The binder, an antibody Fv, covers a stretch of beta strands and neighboring loops on a MoaD/ThiS family protein from Alphaproteobacteria, reaching toward its C-terminal tail. Every structure and binding outcome here comes from computation, not measurement.

Target sequence: MARVIFYGRLADRAGRERRAPVAGQGETLRHFLTRMAGDDAELAAMLSGQGINFAVNDSIAPPETVIGDADEIAVMPPFSGG

Starting design: VH: QVQLQESGPGLVKPSETLSLTCTVSGGSIDGGIPAWGWIRQPPGKGLEWIGSILYTGNANYNPSLKSRVTISVDTSKNQFSLKMNSMTAADTAVYYCAREQIRLDRERYYAYPDTTDYWGQGTLVTVSS VL: QSALTQPPSVSGAPGQRVAISCTGSSANIGAGYYVHWYQQLPRTAPKLLIYGNNKRASGVPDRFSGSQSGTSASLVITGLQPEDEADYFCQSADSSLNALVFGTGTKVTVL

Predicted complex (target, then binder):
């Protein structure tokens, strides 16, 4: 299962970590995150929001990046006040 | 060795737009986790962070400058750029491009631009009529 | 007003110890963001000196050391050398400004 780590204020809504299986070959990060959010429309909107950044295995990655079950995904907000 | 070099005009008229480009060599702008930043220093004064951009195109800006600053990236040229509108005499400064490392703190779940480990030589921009 | 305040200048004779304070707040150093230090020699770009509060960058002599406590940080130079005459800036992230912030800068003079 791929490991998703949420940083900053995202952790307050999504929790700090989630795990989910990748849906076979060629699944993009965008599709994976939408599917991981499931029926939680607020979470899905937050993950697709402007200014959200991603890293896959400690490398900055666009949402079109193809991922796999061994990957660690960081979801990072823009900077914001505390 | 990553190297950064600023280019652009050294003189800008009041109310006009500054346009600077930073060329990255010795490394790829789309590698790893860095952010690519702009910092300025008025003559004889301290350093002011302007903003930074990820190679994916997402930028963060100093709130005091955000309304007139745009940072952009061109991965095909291994470059990133600064535009700053409505220049005044107070904007006269040495402008540096720089590389910022992103820290993923897994103990506190903080993610932020952290160290500034490579700096360009700087380019003086004078705002004068 | 800068979010990180440093003394404008400090001085010492060769071989002496000088210390540079960096005073922040609960929005930056006090929130657990690391403090970094940069040395700027005359007419040059800054370069990374100390990172992660207390780690020396590559090639930095061990007479430079950093520390952090509460909302403040300190850079200490022991065995002061003439080549240490420079401006020194601290840096931290600041959650309230949504920005990286630099300290006000300290000129070190070697007497």
């Amino acid at each position: 299962m791929a490991r998703v780590i949420f940083y900053g204020r995202l952790a307050d809504r999504a929790g700090r970590e989630r795990r989910a299986p990748v849906a076979g070959q060629g699944e993009t990060l965008r599709h994976f995150l939408t599917r991981m959010a499931g029926d939680d429309a607020e979470l899905a909107a937050m993950l697709s929001g402007q200014g959200i950044n991603f890293a896959v295995n400690d490398s900055i990655a666009p949402p079109e990046t193809v991922i796999g079950d061994a990957d660690e995904i960081a979801v990072m907000p823009p900077f914001s006040g505390g | 060795q990553v190297q950064l070099q600023e280019s652009g005009p050294g003189l800008v008229k009041p109310s006009e737009t500054l346009s600077l480009t930073c060329t990255v060599s010795g490394g790829s702008i789309d590698g790893g986790i860095p952010a690519w930043g702009w910092i300025r220093q008025p003559p004889g004064k301290g350093l002011e962070w302007i903003g930074s951009i990820l190679y994916t195109g997402n930028a963060n800006y100093n709130p005091s400058l955000k309304s007139r600053v745009t940072i952009s990236v061109d991965t095909s040229k291994n470059q990133f750029s600064l535009k700053m509108n409505s220049m005044t005499a107070a904007d006269t400064a040495v402008y540096y491009c720089a590389r910022e490392q992103i820290r993923l703190d897994r103990e506190r779940y903080y993610a932020y631009p952290d160290t500034t480990d490579y700096w360009g030589q700087g380019t003086l921009v004078t705002v004068s009529s | 007003q800068s979010a990180l305040t440093q003394p404008p200048s400090v001085s010492g004779a060769p071989g002496q110890r000088v210390a540079i304070s960096c005073t922040g707040s609960s929005a930056n150093i006090g929130a657990g963001y690391y403090v970094h230090w940069y040395q700027q020699l005359p007419r040059t770009a800054p370069k990374l000196l100390i990172y992660g509060n207390n780690k020396r960058a590559s090639g930095v002599p061990d007479r430079f050391s950093g520390s952090q406590s509460g909302t403040s940080a300190s850079l200490v130079i022991t065995g002061l050398q003439p080549e240490d005459e420079a401006d020194y800036f601290c840096q931290s992230a600041d959650s309230s400004l949504n920005a990286l912030v630099f300290g006000t800068g300290t000129k070190v003079t070697v007497l």

HC and LC mark the binder's heavy and light chains, each numbered sequentially. Every variant is compared with the parent sequence, the best design so far.

## Variant 1

HC Y55, in CDR-H2, packs against target I60 and hydrogen-bonds to its backbone. LC S95, in CDR-L3, grazes target G81. True or false: HC Y55D with LC S95L would favor binding.

Result: False; predicted binding is far worse. No reliable pose emerges, so neither mutation can be singled out. The parent stays.

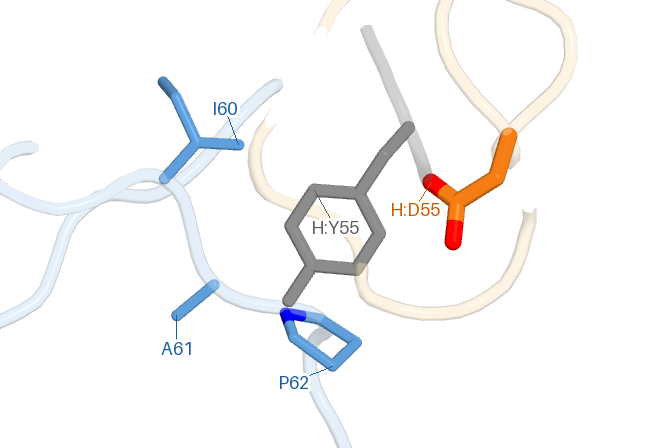
HC Y55D near target I60, A61 and P62, with the old side chain gray, the new one orange and target residues blue. Dashes in these pictures mark polar contacts in a single prediction; the text goes by what most predictions agree on, which may be fewer bonds.

## Variant 2

In CDR-H3, HC Y109 lies against target I5, Y7 and R16, pairs backbones with G8 and hydrogen-bonds to E17. HC Y112 brushes target F79. If the binder carried HC Y109F and Y112I, would binding strengthen?

Result: No, it is predicted to weaken greatly. HC F109 loses target Y7 and E17, HC I112 makes no lasting contact, and HC T56 leaves target P62. Either mutation could be responsible.

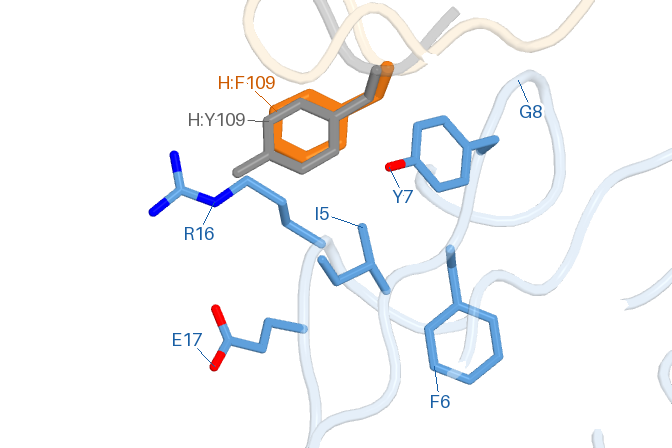
HC Y109F beside target I5, Y7, G8, R16 and E17.

## Variant 3

HC Y109E alone replaces the ring resting on target I5, Y7 and R16. Is binding better afterward, or not?

Result: Not. It is predicted to be far worse, with no dependable pose. A smaller, charged side chain probably cannot replace the ring's broad packing.

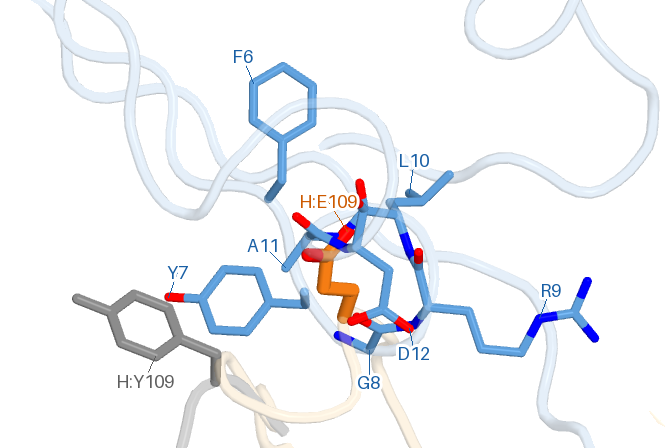
HC Y109E laid onto the parent's pose, near target F6 through D12.

## Variant 4

HC L54, in CDR-H2, packs against target N53 and I60, while LC N98, in CDR-L3, meets target F79 and S80. True or false: HC L54S with LC N98F would favor binding.

Result: False; modelled binding falls sharply, and no convincing pose is found. Lost hydrophobic packing or crowding at the target's tail could each explain it.

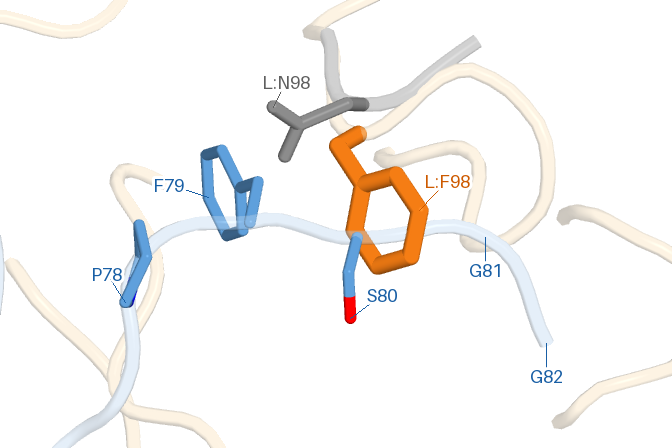
LC N98F laid onto the parent's pose, near target P78 through G82.

## Variant 5

HC Y109R changes the tyrosine that spans target I5, Y7 and R16. Would binding get stronger?

Result: No, it is expected to weaken. HC R109 keeps the backbone bond to target G8, packs against A11 and R16, and forms a salt bridge with D12. HC R106 and E107 gain contacts too. Losing the ring and placing a positive charge near target R16 probably outweigh these gains.

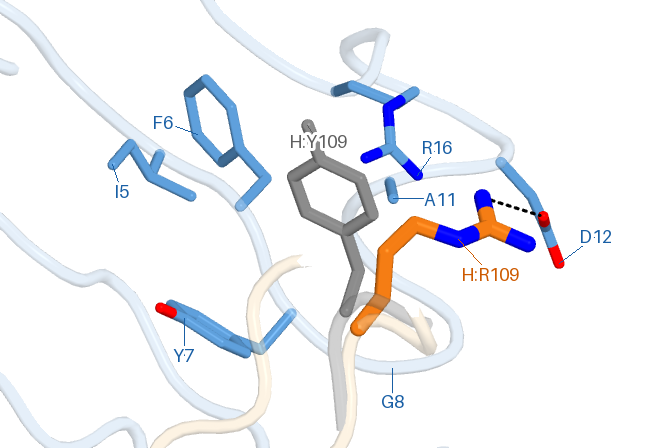
HC Y109R among target I5, Y7, G8, A11, D12 and R16.

## Variant 6

HC D105, in CDR-H3, only skims target Y7. Is binding better after HC D105R, or not?

Result: Not. The prediction is worse. The arginine likewise skims target Y7, so the contacts do not explain the drop. The parent is still the starting design.

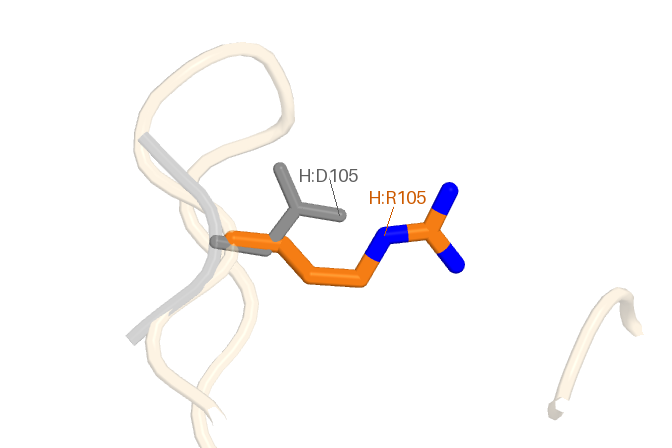
HC D105R, with no target residue close enough to draw.

## Variant 7

HC I33, in CDR-H1, rests on target I60. True or false: HC I33L would favor binding.

Result: True, as predicted by the modelling. Leucine keeps target I60 and also reaches D58, while HC N60 gains a hydrogen bond to the backbone of target F79. Moving the side chain's branch outward may improve the fit. HC I33L joins the parent sequence.

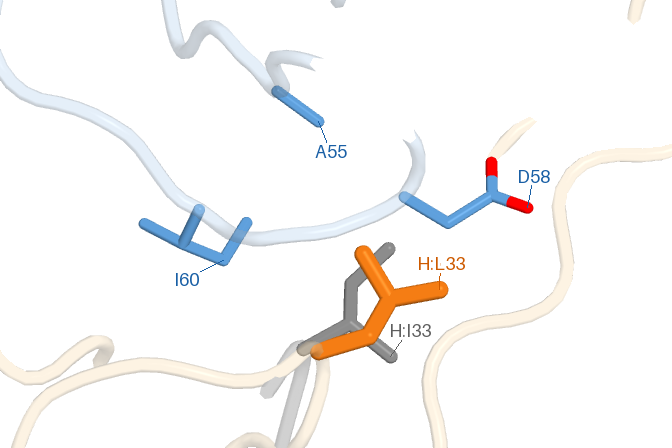
HC I33L beside target A55, D58 and I60.

## Variant 8

HC T115, in CDR-H3, has no persistent target contact, and LC N98 lies against target S80. If the binder carried HC T115S and LC N98G, would binding strengthen?

Result: No, predicted binding stays about the same. HC S115 remains free, and LC G98 grazes the target's tail. HC Y112, LC Y33 and LC A93 gain packing on target F79, perhaps offsetting the hold HC N60 loses on target F79 and S80. Neither mutation is kept.

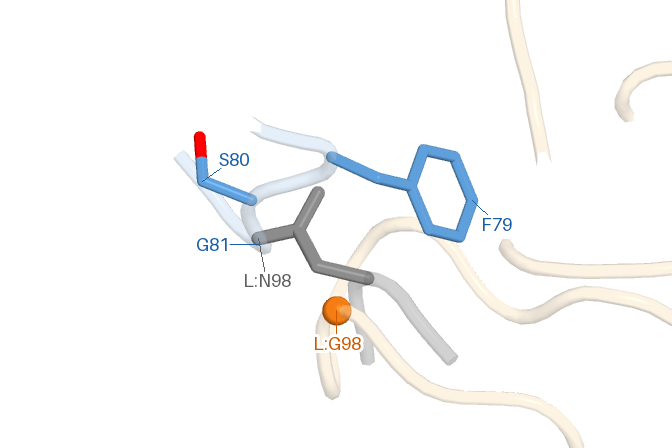
LC N98G next to target F79, S80 and G81.

## Variant 9

HC N60, in CDR-H2, packs against target F79 and S80 and hydrogen-bonds to their backbones. Is binding better after HC N60D, or not?

Result: Not better; it is predicted to be essentially unchanged. The similarly shaped aspartate keeps those contacts, adding packing on target P78 and another hydrogen bond to S80. HC Y112 and LC A93 gain target F79 as HC I102 loses it. Either polar residue seems to serve, and asparagine stays.

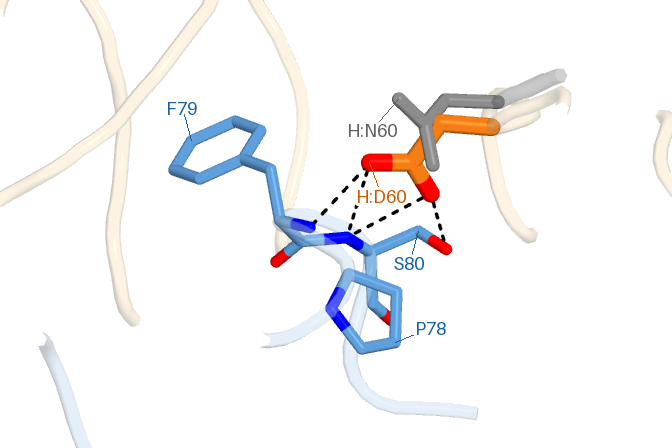
HC N60D beside target P78, F79 and S80.

## Variant 10

HC L33 sits against target D58 and I60. True or false: HC L33W would favor binding.

Result: False; computed binding is far worse, with no trustworthy pose. Tryptophan is probably too bulky for a space that accepts isoleucine and leucine.

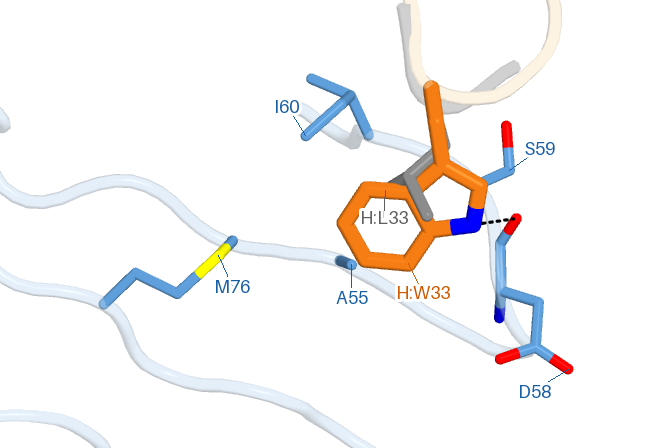
HC L33W among target A55, D58, S59, I60 and M76.

## Variant 11

HC Y110, in CDR-H3, lightly touches target Y7. With HC Y110E, would binding get stronger?

Result: No, it is expected to stay about level. Glutamate just brushes target Y7 and G8, suggesting that this position is peripheral. The parent stays.

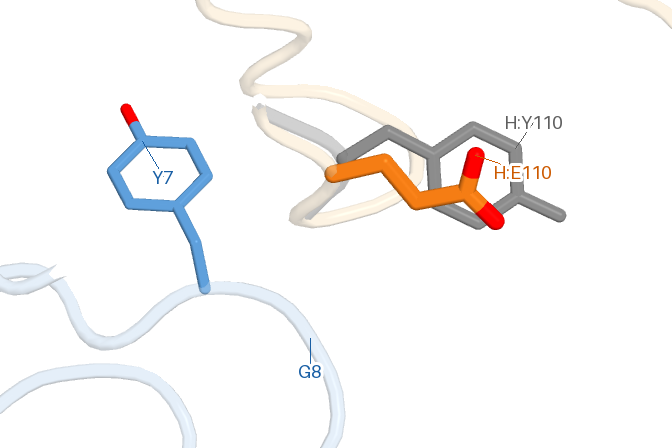
HC Y110E near target Y7 and G8.

## Variant 12

HC N58, in CDR-H2, packs against target N53 and hydrogen-bonds to it. Is binding better after HC N58S, or not?

Result: Not better; the prediction hardly moves. Serine gives up the packing but keeps the hydrogen bond, which may be enough. Asparagine is retained.

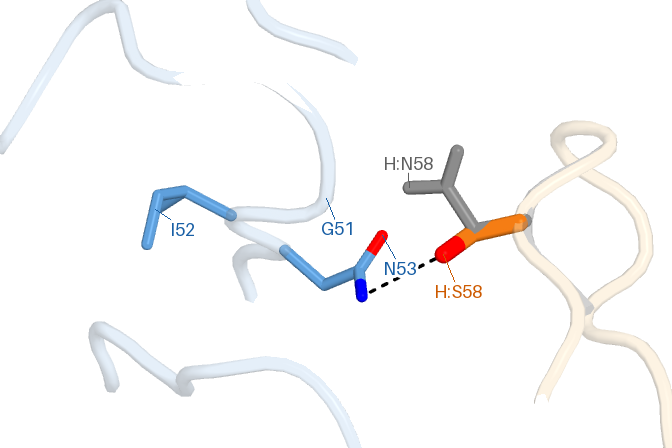
HC N58S beside target G51, I52 and N53.

## Variant 13

HC R106, in CDR-H3, forms salt bridges with target D58 and E72. HC Y109 packs against target I5, Y7 and R16. True or false: HC R106V with Y109W would favor binding.

Result: False; predicted binding is much weaker. Valine loses the salt bridges and only grazes target Y7. Tryptophan keeps target G8 and R16 but loses I5 and Y7. Both losses plausibly matter, though their shares are unknown.

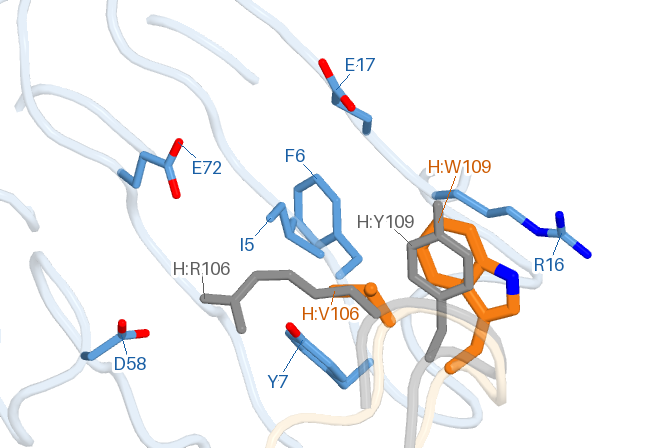
HC Y109W and R106V with target I5, Y7, R16, D58 and E72.

## Variant 14

HC P34, in CDR-H1, makes no stable target contact. If the binder carried HC P34V, would binding strengthen?

Result: Yes, it is predicted to strengthen. Valine itself only brushes target I60, but HC I102 now packs there. HC R106 gains a hydrogen bond to target Y7, though it also nears the like-charged R3, and HC N60 loses its bond to target F79. Removing proline's backbone constraint may let neighboring loops settle. HC P34V enters the parent sequence.

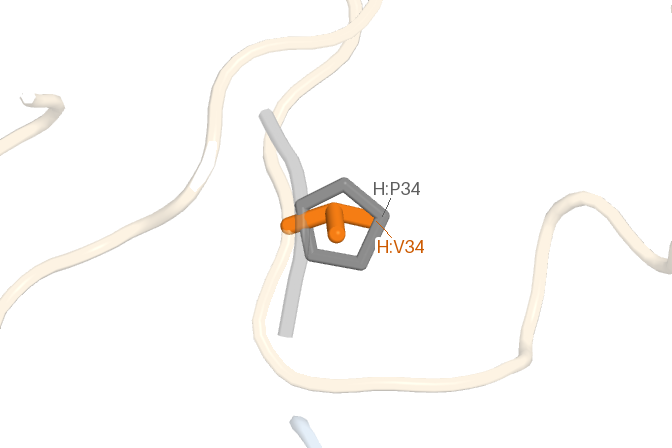
HC P34V, with no target residue close enough to draw.

## Variant 15

HC L104, in CDR-H3, packs against target Y7 and M76. HC R106 now touches target I5, hydrogen-bonds to Y7 and pairs with E72, close to R3. Is binding better after HC L104I and R106Y, or not?

Result: Not. Modelled binding is far worse. Both new residues pack only on target Y7, which HC A111 loses, while HC N58 gains target G51 and I52. Losing the salt bridge or the contact with target M76 may be responsible.

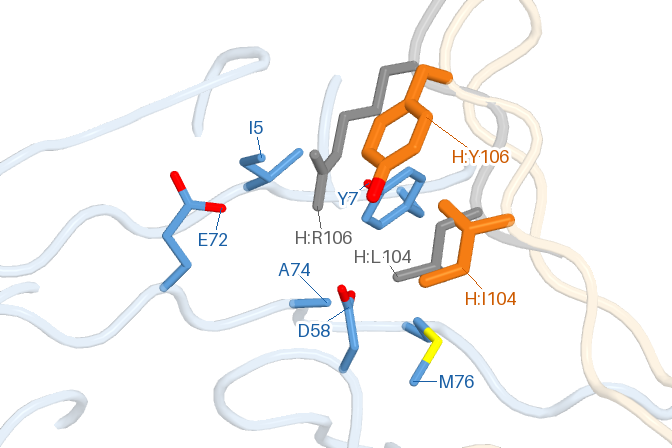
HC R106Y and L104I with target I5, Y7, D58, E72, A74 and M76.

## Variant 16

HC Y55 still lies against target I60 and bonds to its backbone. True or false: HC Y55S would favor binding.

Result: False; predicted binding is about the same. Serine scarcely reaches target I60, but the backbone of HC G32 gains a hydrogen bond to target S59. The ring seems dispensable here, so variant 1 may have suffered from the aspartate's charge or from LC S95L. The parent stays.

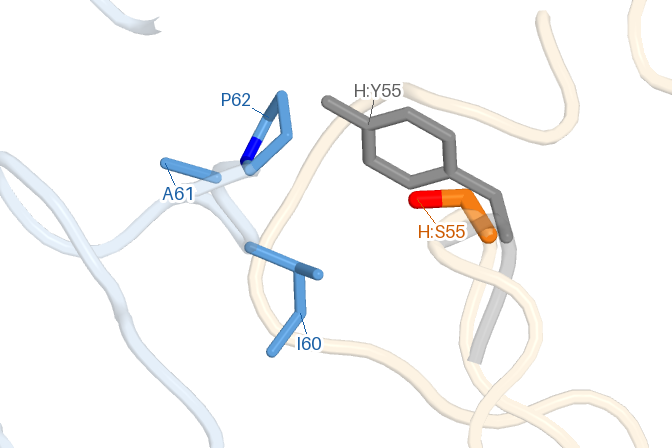
HC Y55S near target I60, A61 and P62.

## Variant 17

HC P113, in CDR-H3, packs against target F79, and LC N98 against target S80 and G81. With HC P113L and LC N98G, would binding get stronger?

Result: Yes, it is predicted to improve. Leucine keeps target F79, while glycine skims F79 through G82. HC N58 and N60 regain hydrogen bonds to the backbones of target I52 and F79, respectively, although HC R106 and Y109 lose contacts with target Y7. Leucine may suit the phenyl ring while glycine leaves room for the tail, but neither mutation is tested alone. Both are kept.

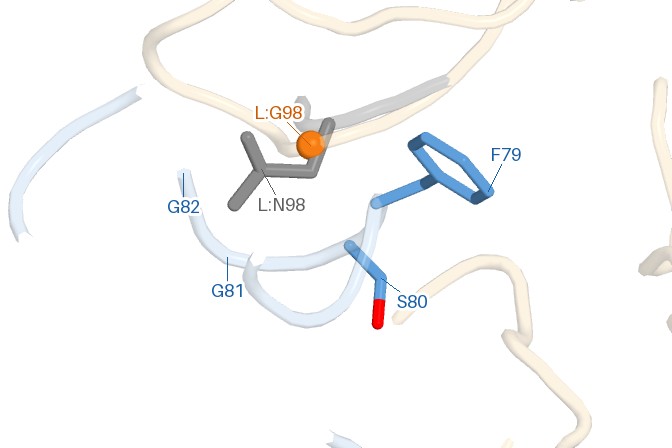
LC N98G beside target F79, S80, G81 and G82.

## The best design

Variant 17 is the best overall, carrying HC I33L, P34V and P113L with LC N98G. Its interface is modelled with confidence, and its predicted binding is far better than the starting design's.

Final design: VH: QVQLQESGPGLVKPSETLSLTCTVSGGSIDGGLVAWGWIRQPPGKGLEWIGSILYTGNANYNPSLKSRVTISVDTSKNQFSLKMNSMTAADTAVYYCAREQIRLDRERYYAYLDTTDYWGQGTLVTVSS VL: QSALTQPPSVSGAPGQRVAISCTGSSANIGAGYYVHWYQQLPRTAPKLLIYGNNKRASGVPDRFSGSQSGTSASLVITGLQPEDEADYFCQSADSSLGALVFGTGTKVTVL

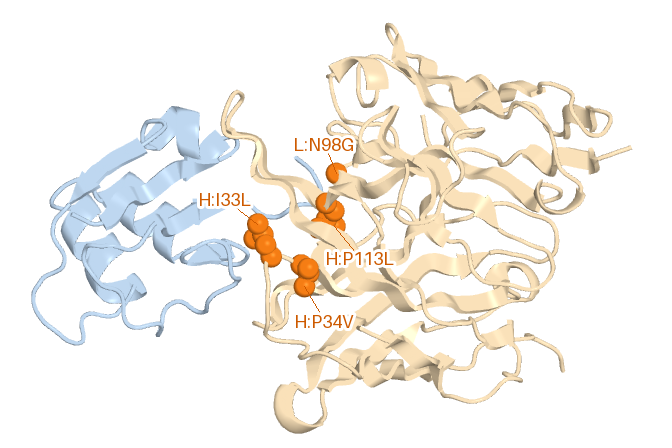
The whole final complex, with the target pale blue, the binder pale orange and side chains that differ from the start as orange spheres.

## What this target wants

The predictions favor medium-sized aliphatic side chains around target I60 and F79, supplied by HC L33, L54, I102 and L113, with valine preferred to proline at HC 34. HC L104 and A111 cover target Y7 and M76. They also favor tyrosine at HC 109, against target I5 and R16, and arginine at HC 106, facing target D58 and E72, although that arginine is only ever replaced alongside another mutation.

Small polar side chains suit HC 58 and 60, where they hydrogen-bond to target N53 and the tail's backbone. HC 55 tolerates serine, HC 110 glutamate, and LC 98 glycine.

The predictions disfavor tryptophan at HC 33, either charge at HC 109 and arginine at HC 105. Shrinking HC L54 or enlarging LC 95 or 98 is also suspect, on the weaker evidence of paired mutations.